An isoleucine on a strand of the target is the meeting point for this nanobody's framework and its CDR3 loop. The target is a halobacterial output domain-containing protein from Natronoarchaeum, possibly just one domain of it. All structures and outcomes here are computed, and none has been measured.

Target sequence: MDIPPDAETVEIDLDTAVDVQILELVARVADRPVLELPALFDVVDSEALDVIVRDGIGITAMFEYADCMVHIDGTQIAVELLPG

Starting nanobody: QVQLVESGGGLVQAGGSLRLSCAVSGRILSNSFVGWFRQAPGKEREFVATIMWGKALILYADSVKGRFTISRDTAKNMVFLQMNSLKIEDTALYYCAVAHRNSDGPPVHRGYYKYWGQGTQVTVSS

Folding the sequences together gives this model.
């Protein structure tokens, strides 16, 4: 996955919902409580994310969320702060 | 019906850049994808990048991520592909594609898309 070297990256835990993992990583990178983040499903379809994680061999999804850029492939989530 | 016209292809040296444009006639649903595929001679048409029309979700083939950028202008009904750091293996006929309202399955697969343009040729030389 091609991302800036200062992005924070985690391995996807297949036993946990991917949207929970996105929220937790974004909260950490943006230094904001999860409850103060905008609704994730206003930005991205959770079913599309699940398909990408499970079926997206050689594919990376990207979307802007909570002043961050989120990158997801089949194995990792990476989050970088967008410039203000 | 929906019609698509690609433009911006051409001959460029390796390491160079091109910007492809796709003009879409007709309405594109907010939750549909508009994407780019490419076909090199003797190969199957392969996924490059796609963008959800009304939201921020973008998908890239890993072979182009970091070098290519998909974008769209909803007011002009256009989709773009900025191609940087071009390689000889990027040589192909590039197609713009739009989903049908009833499309199912992964938007990275060509079967998701119903409407296609005629393509614009990109040729990368050493």
């Amino acid at each position: 996955m091609d991302i800036p070297p200062d992005a924070e990256t985690v391995e996807i835990d297949l036993d946990t919902a991917v949207d929970v993992q996105i929220l937790e990583l974004v909260a950490r990178v943006a230094d904001r409580p999860v409850l103060e983040l905008p609704a994730l499903f206003d930005v991205v379809d959770s079913e599309a994310l699940d398909v990408i994680v499970r079926d997206g061999i050689g594919i990376t999804a990207m979307f802007e969320y909570a002043d961050c850029m989120v990158h997801i492939d089949g194995t990792q989530i990476a989050v970088e702060l967008l410039p203000g | 019906q929906v019609q698509l016209v690609e433009s911006g292809g051409g001959l460029v040296q390796a390491g160079g850049s091109l910007r492809l444009s796709c003009a879409v006639s007709g309405r594109i649903l907010s939750n549909s994808f508009v994407g780019w595929f490419r076909q090199a001679p003797g190969k199957e048409r392969e996924f490059v990048a796609t963008i959800m029309w009304g939201k921020a979700l973008i998908l890239y083939a890993d072979s182009v991520k970091g070098r290519f950028t998909i974008s769209r202008d909803t007011a002009k009904n256009m989709v773009f592909l900025q191609m940087n750091s071009l390689k000889i293996e990027d040589t192909a006929l590039y197609y713009c594609a739009v989903a049908h309202r009833n499309s199912d399955g992964p938007p990275v697969h060509r079967g998701y898309y119903k409407y296609w343009g005629q393509g614009t040729q990109v040729t990368v030389s050493s």

Numbering runs sequentially along each chain, not by an antibody scheme. That isoleucine, target Ile59, is touched by binder Phe47, Asp62 and Val108. Binder Ile58, Tyr60 and Asp62 pair backbone to backbone with target Met62, Thr60 and Gly58, while CDR2 and CDR3 side chains reach toward the neighbouring helices. Every replacement is in the binder, and each mutant is made from and compared with the baseline, the best design so far.

## Mutant 1

Leu59Trp changes a CDR2 residue that rests on target Ile52 and Ala61, and Val108Leu changes the CDR3 contact with target Ile59. Upon these replacements, the complex is predicted to form far less readily. The model finds no reliable binding mode. Both side chains grow, so crowding is plausible, though neither can be blamed separately.

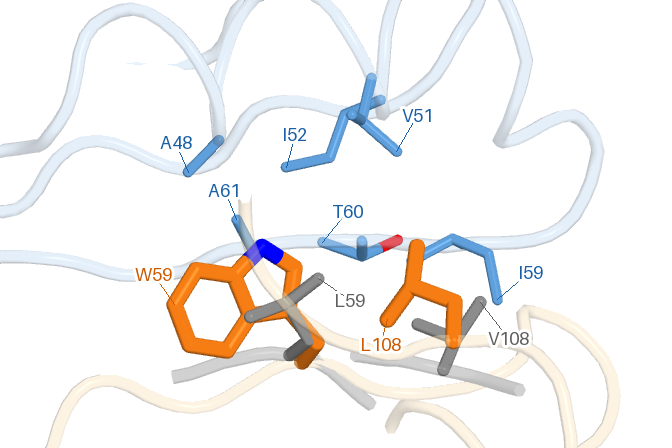
Leu59Trp and Val108Leu near target Ile52, Ile59 and Ala61, with old side chains gray, new ones orange and target residues blue. In every panel, a dashed line is a polar contact in that particular model; only those that persist from model to model count as bonds in the text.

## Mutant 2

Ile58Gln alters a CDR2 residue whose backbone bonds to target Met62, and Ser103Pro alters a CDR3 residue with no lasting contact. Predicted affinity improves, and both are carried forward. Gln58 keeps the bond and now lies against Met62, while binder Lys55 engages target Phe41, Val43 and Asp45. Pro103 stays clear of the target but may stiffen its loop; either replacement could be responsible.

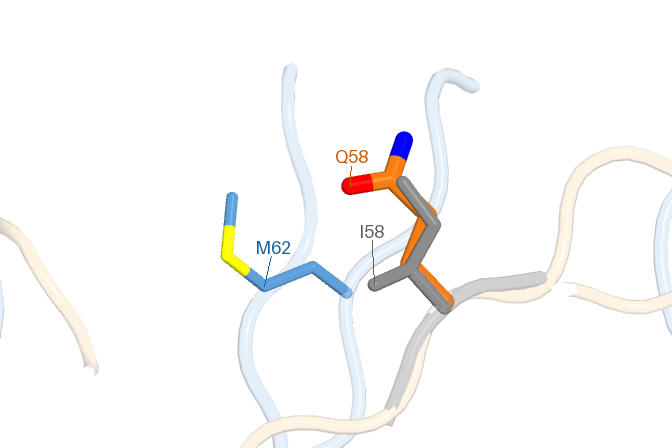
Ile58Gln beside target Met62.

## Mutant 3

Gln58His, Leu59Asn and Val108Ala change the residues on target Met62, on Ile52 and Ala61, and on Ile59, respectively. This mutant is modelled to associate far less readily than the baseline. It has no dependable placement. A polar Asn59 and a short Ala108 probably give up too much nonpolar contact.

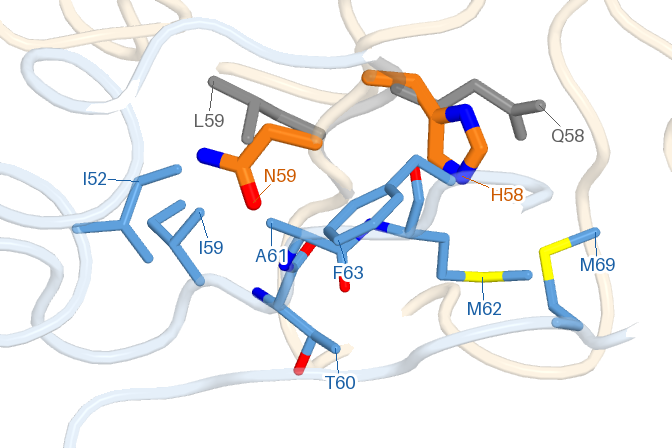
Gln58His and Leu59Asn, overlaid on the baseline's pose, near target Ile52, Ala61 and Met62.

## Mutant 4

Lys55Gln replaces the CDR2 lysine that touches target Phe41 and Val43 and pairs with Asp45. Leu57Phe enlarges the CDR2 contact with target Val44, and Asn102Phe changes a CDR3 residue that grazes target Glu47. Under these replacements, predicted affinity moves sharply downward. No convincing complex emerges, so the lost charge and added bulk are only candidate causes.

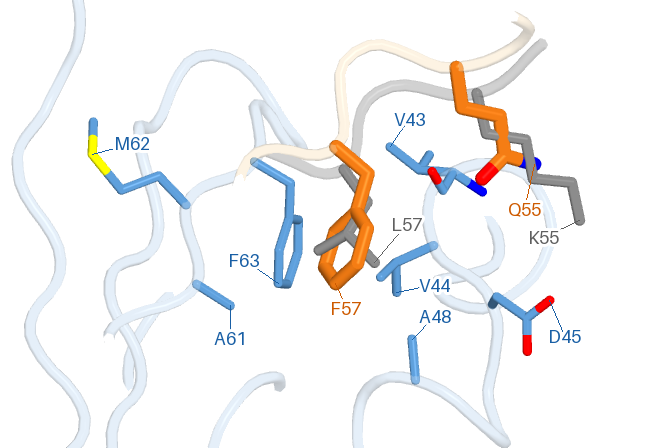
Lys55Gln and Leu57Phe near target Val43, Val44, Asp45 and Phe63.

## Mutant 5

Met52Gln changes a CDR2 residue that skims target Asp45. In CDR3, Pro106Asn changes the contact with target Val51 and Asp55, and Val108Thr the one with Ile59. The complex is predicted to form more readily, and all three join the baseline.

Gln52 hydrogen-bonds to Asp45, whose salt bridge passes from binder Lys55 to Arg101. Binder Lys55 and Ala56 settle against target Val44 and Val43. Asn106 retains Val51, and Thr108, shaped much like valine, retains Ile59. An amide suits a carboxylate better than methionine does, which may explain the gain, but it is not tested alone.

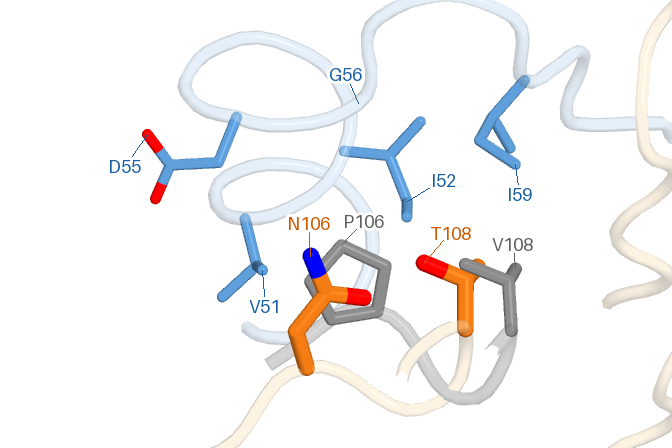
Pro106Asn and Val108Thr near target Val51, Asp55 and Ile59.

## Mutant 6

Leu57Ile reshapes the side chain on target Val44, and Asn106Ala shortens the one on target Val51. Predicted affinity is severely compromised. Ile57 additionally reaches target Ala61 and Phe63, but Ala106 only brushes the target, and binder Gln52, Lys55 and Ala56 lose packing. Branching next to the backbone may displace CDR2, and the weaker CDR3 contact may also count.

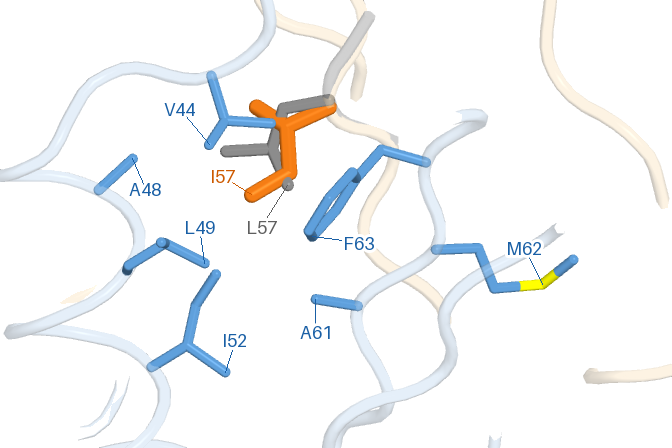
Leu57Ile among target Val44, Ala61 and Phe63.

## Mutant 7

Leu57Phe and Leu59Phe put rings in place of the leucines on target Val44 and on Ile52 and Ala61. The mutant is expected to associate less readily than the baseline. Both rings touch more of the target, including Leu49 and Ala48 respectively. However, binder Ala56 loses its backbone bond to target Val43, and Arg101 its salt bridge to Asp45. The bulk seems to be accommodated at the neighbours' expense.

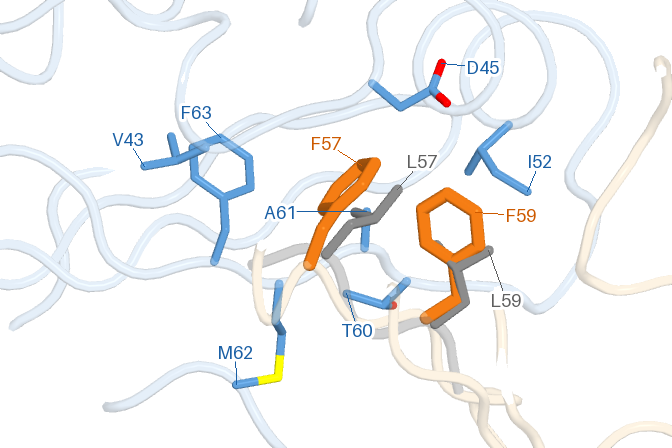
Leu57Phe and Leu59Phe near target Asp45, Ile52, Ala61 and Phe63.

## Mutant 8

Ala56Phe enlarges the CDR2 residue that lies on target Val43 and bonds to its backbone, while Leu57Ile again changes the contact with Val44. Modelled affinity moves downward. Phe56 keeps the Val43 contacts, but Ile57 leaves Val44 for target Ala48, Ala61 and Phe63. Binder Arg101 loses its salt bridges to target Asp45 and Glu47, suggesting a shift in how the loops sit.

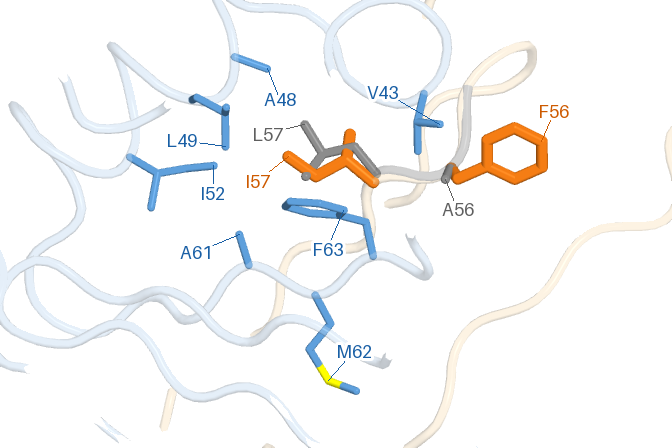
Ala56Phe and Leu57Ile near target Val43, Ala48, Ala61 and Phe63.

## Mutant 9

Leu57Pro and Leu59Tyr replace the leucines on target Val44, Ile52 and Ala61, and Asn106Asp puts a charge at the Val51 contact. Upon these replacements, the complex is computed to form far less readily. Its arrangement is unresolved. Proline could distort CDR2, tyrosine could crowd it, and aspartate is an unpromising partner for an acidic target.

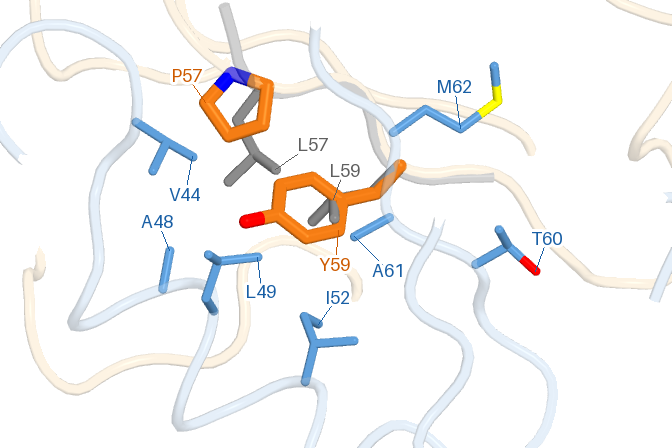
Leu57Pro and Leu59Tyr, overlaid on the baseline's pose, near target Val44, Ile52 and Ala61.

## Mutant 10

Gln58Ile restores the original residue opposite target Met62, and His100Val changes a CDR3 residue with no regular contact. Predicted affinity is essentially unaltered, so the baseline stays. Ile58 keeps the backbone bond, which needs no particular side chain. Binder Phe33 gains contact with target Ala48 as Arg101 loses its salt bridges, and these changes may offset each other.

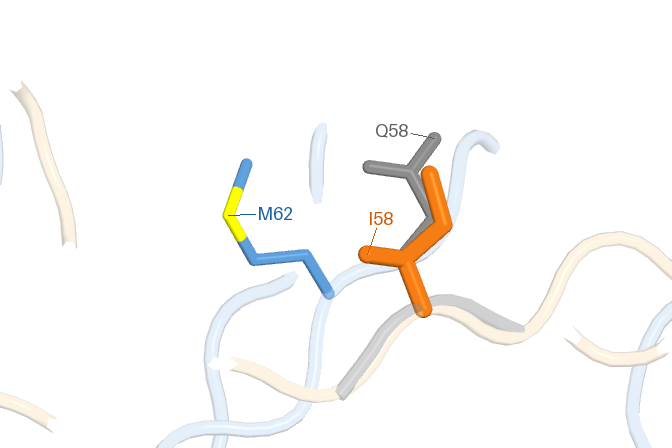
Gln58Ile beside target Met62.

## Mutant 11

Ala56Ile adds bulk at target Val43, and Arg101His replaces the CDR3 arginine paired with target Asp45 and Glu47. This mutant is predicted to associate less readily than the baseline. Ile56 extends to target Phe63 and Glu64 but gives up the backbone bond to Val43. His101, shorter and mostly neutral, merely grazes Glu47. Either loss could explain the decline.

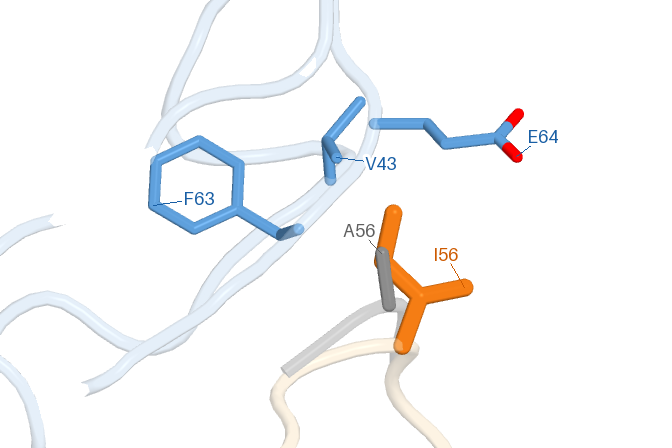
Ala56Ile near target Val43, Phe63 and Glu64.

## Mutant 12

Gln52Leu removes the amide bonded to target Asp45, and Leu59Tyr enlarges the contact with target Ile52 and Ala61. Under this pair, predicted affinity falls steeply. Leu52 has no lasting contact. Tyr59 packs more widely and bonds to the backbone of target Ala48, yet binder Ala56 comes away from Val43. The new contacts apparently cannot repay the loosening of CDR2.

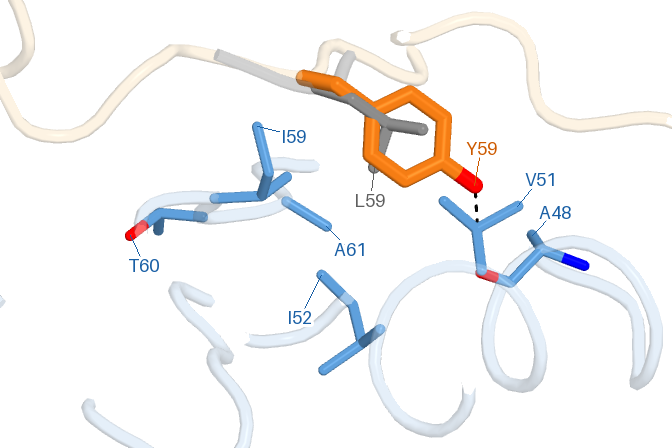
Leu59Tyr among target Ala48, Val51, Ile52 and Ala61.

## Mutant 13

Leu57Lys and Leu59Lys place charges against target Val44, Ile52 and Ala61, while Gly105Asn changes a CDR3 residue just within reach of target Val51. The complex is predicted to form far less readily. The model cannot settle on a pose. Although the target is acidic, this patch is nonpolar, and burying lysines there is probably costly.

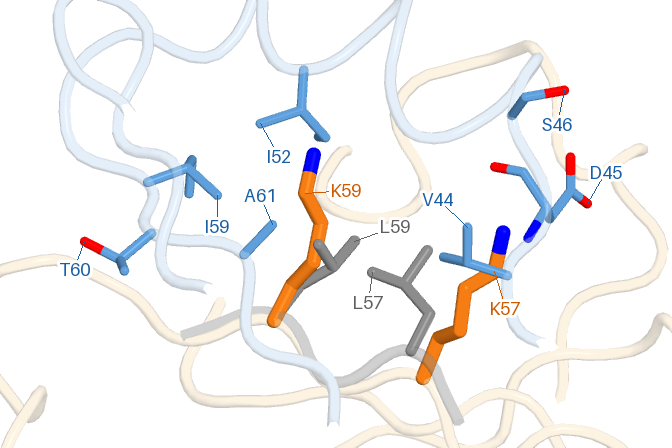
Leu57Lys and Leu59Lys, overlaid on the baseline's pose, near target Val44, Ile52 and Ala61.

## Mutant 14

Gln52Tyr and Arg101Asn change the binder's partners for target Asp45, with the arginine also serving Glu47. Gln58Val changes the residue opposite target Met62. Computed affinity is heavily compromised. Tyr52 still bonds to Asp45 and Val58 to Met62, but Asn101 loses touch with the target. The missing salt bridges are a likely contributor, though mutant 10 loses them without penalty, so they may not be the whole cause.

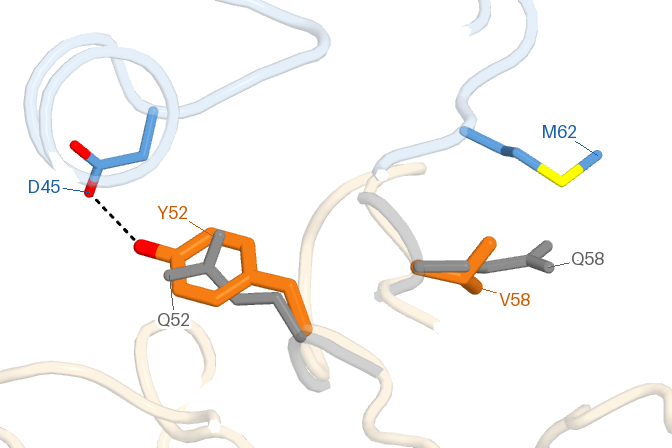
Gln52Tyr and Gln58Val with target Asp45 and Met62.

## Mutant 15

Leu57Met puts an unbranched chain on target Val44, and Gln58Asn shortens the residue opposite target Met62. The mutant is modelled to associate less readily than the baseline. Met57 keeps Val44 and adds target Leu49 and Ala61, while Asn58 keeps the backbone bond. The contacts do not explain the decline.

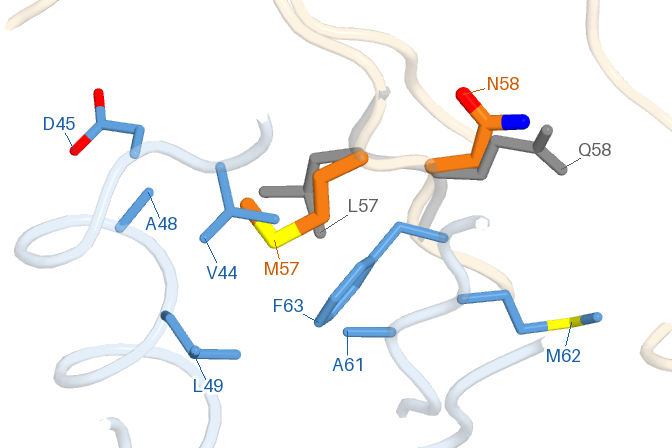
Leu57Met and Gln58Asn near target Val44, Leu49, Ala61 and Met62.

## Mutant 16

Ala56Met and Leu57Tyr enlarge the residues on target Val43 and Val44. Predicted affinity moves far downward. Tyr57 reaches target Leu49, Ala61 and Phe63 and bonds to the backbone of Ala48. Met56, however, loses the Val43 backbone bond, and binder Lys55 its bond to target Phe41. Larger side chains again appear to lift this part of CDR2 away.

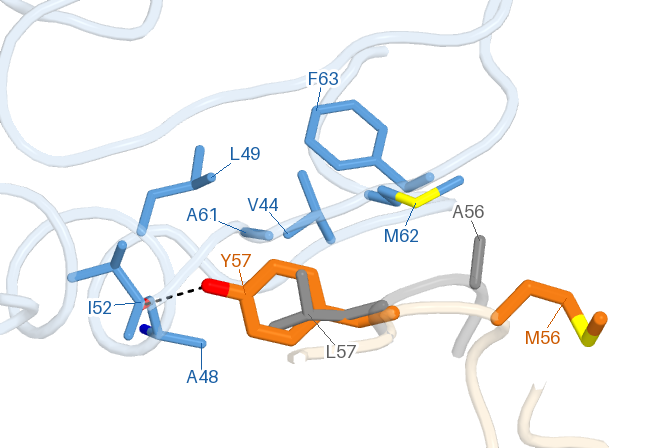
Ala56Met and Leu57Tyr near target Val44, Ala48, Leu49 and Phe63.

## Mutant 17

Ser32Asp changes a CDR1 residue with no steady contact, and Gln58Ile again restores isoleucine opposite target Met62. Upon these replacements, the complex is predicted to form more readily, and both are kept. Asp32 stays off the target and Ile58 retains the backbone bond, while binder Arg101 lets go of target Glu47 and Lys55 of Val44. The contacts offer no reason for the gain. Since Gln58Ile brings no improvement alongside His100Val, an indirect effect of Asp32 is possible but unproven.

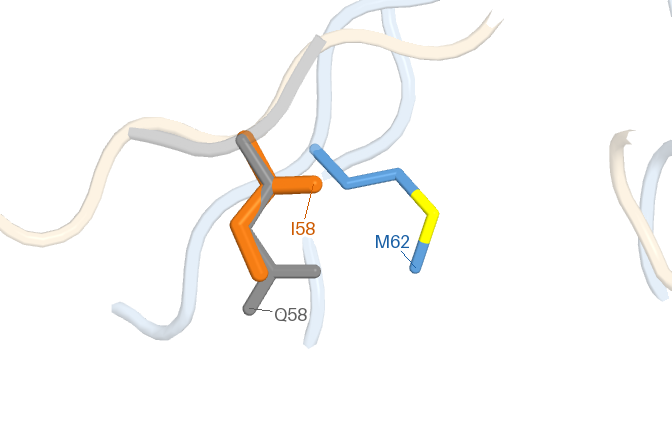
Gln58Ile beside target Met62.

## Mutant 18

Gln52Phe, Ala56Ile and Thr108Phe put larger nonpolar side chains at the contacts with target Asp45, Val43 and Ile59. Predicted affinity is greatly compromised. Phe108 spreads onto target Val51, Ile52, Asp55 and Gly56, but Phe52 cannot hydrogen-bond to Asp45, and Ile56 loses Val43. The CDR2 losses probably outweigh any benefit from the broader CDR3 contact.

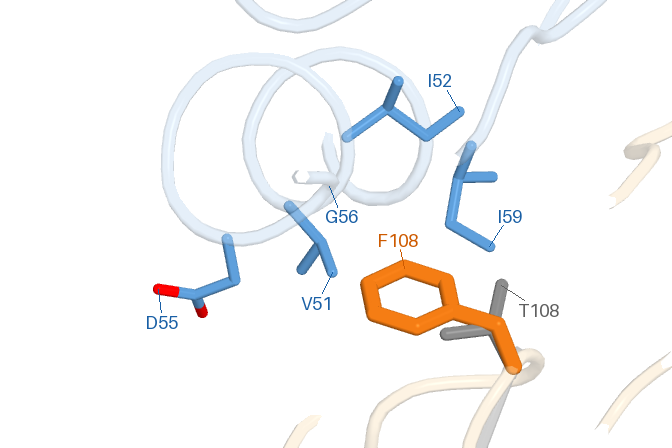
Thr108Phe among target Val51, Ile52, Asp55 and Ile59.

## What the target asks of a binder

The best design is mutant 17, which carries Ser32Asp, Met52Gln, Ser103Pro, Pro106Asn and Val108Thr. It is predicted to bind far better than the start, with a confidently modelled interface.

Final nanobody: QVQLVESGGGLVQAGGSLRLSCAVSGRILSNDFVGWFRQAPGKEREFVATIQWGKALILYADSVKGRFTISRDTAKNMVFLQMNSLKIEDTALYYCAVAHRNPDGNPTHRGYYKYWGQGTQVTVSS

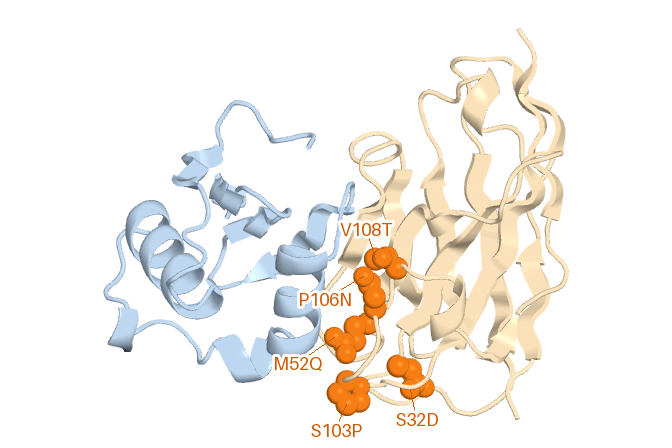
The whole final complex, with the target pale blue, the binder pale orange and side chains that differ from the start as orange spheres.

The predictions favor a binder that pairs with the target's strand through the backbones of binder Ile58, Tyr60 and Asp62. Binder Phe47 covers target Ile59, and Lys65 bonds to target Asp2 and His71, although these framework residues are never varied. Position 58 accepts isoleucine or glutamine.

On the nonpolar patch of target Val44, Ile52 and Ala61, they favor leucine at binder positions 57 and 59. Every mutant that changes either fares worse, though always with other replacements present. They also favor a small Ala56 against target Val43, Lys55 bonded to the backbone of target Phe41, and a hydrogen-bond donor and a positive charge, Gln52 and Arg101, at target Asp45. In CDR3, the modest Asn106 and Thr108 suffice for target Val51 and Ile59.

The predictions argue against charges on the nonpolar patch, greasy side chains facing Asp45, and extra bulk at binder positions 56, 57 and 59, where wider contact often comes with lost hydrogen bonds or salt bridges nearby.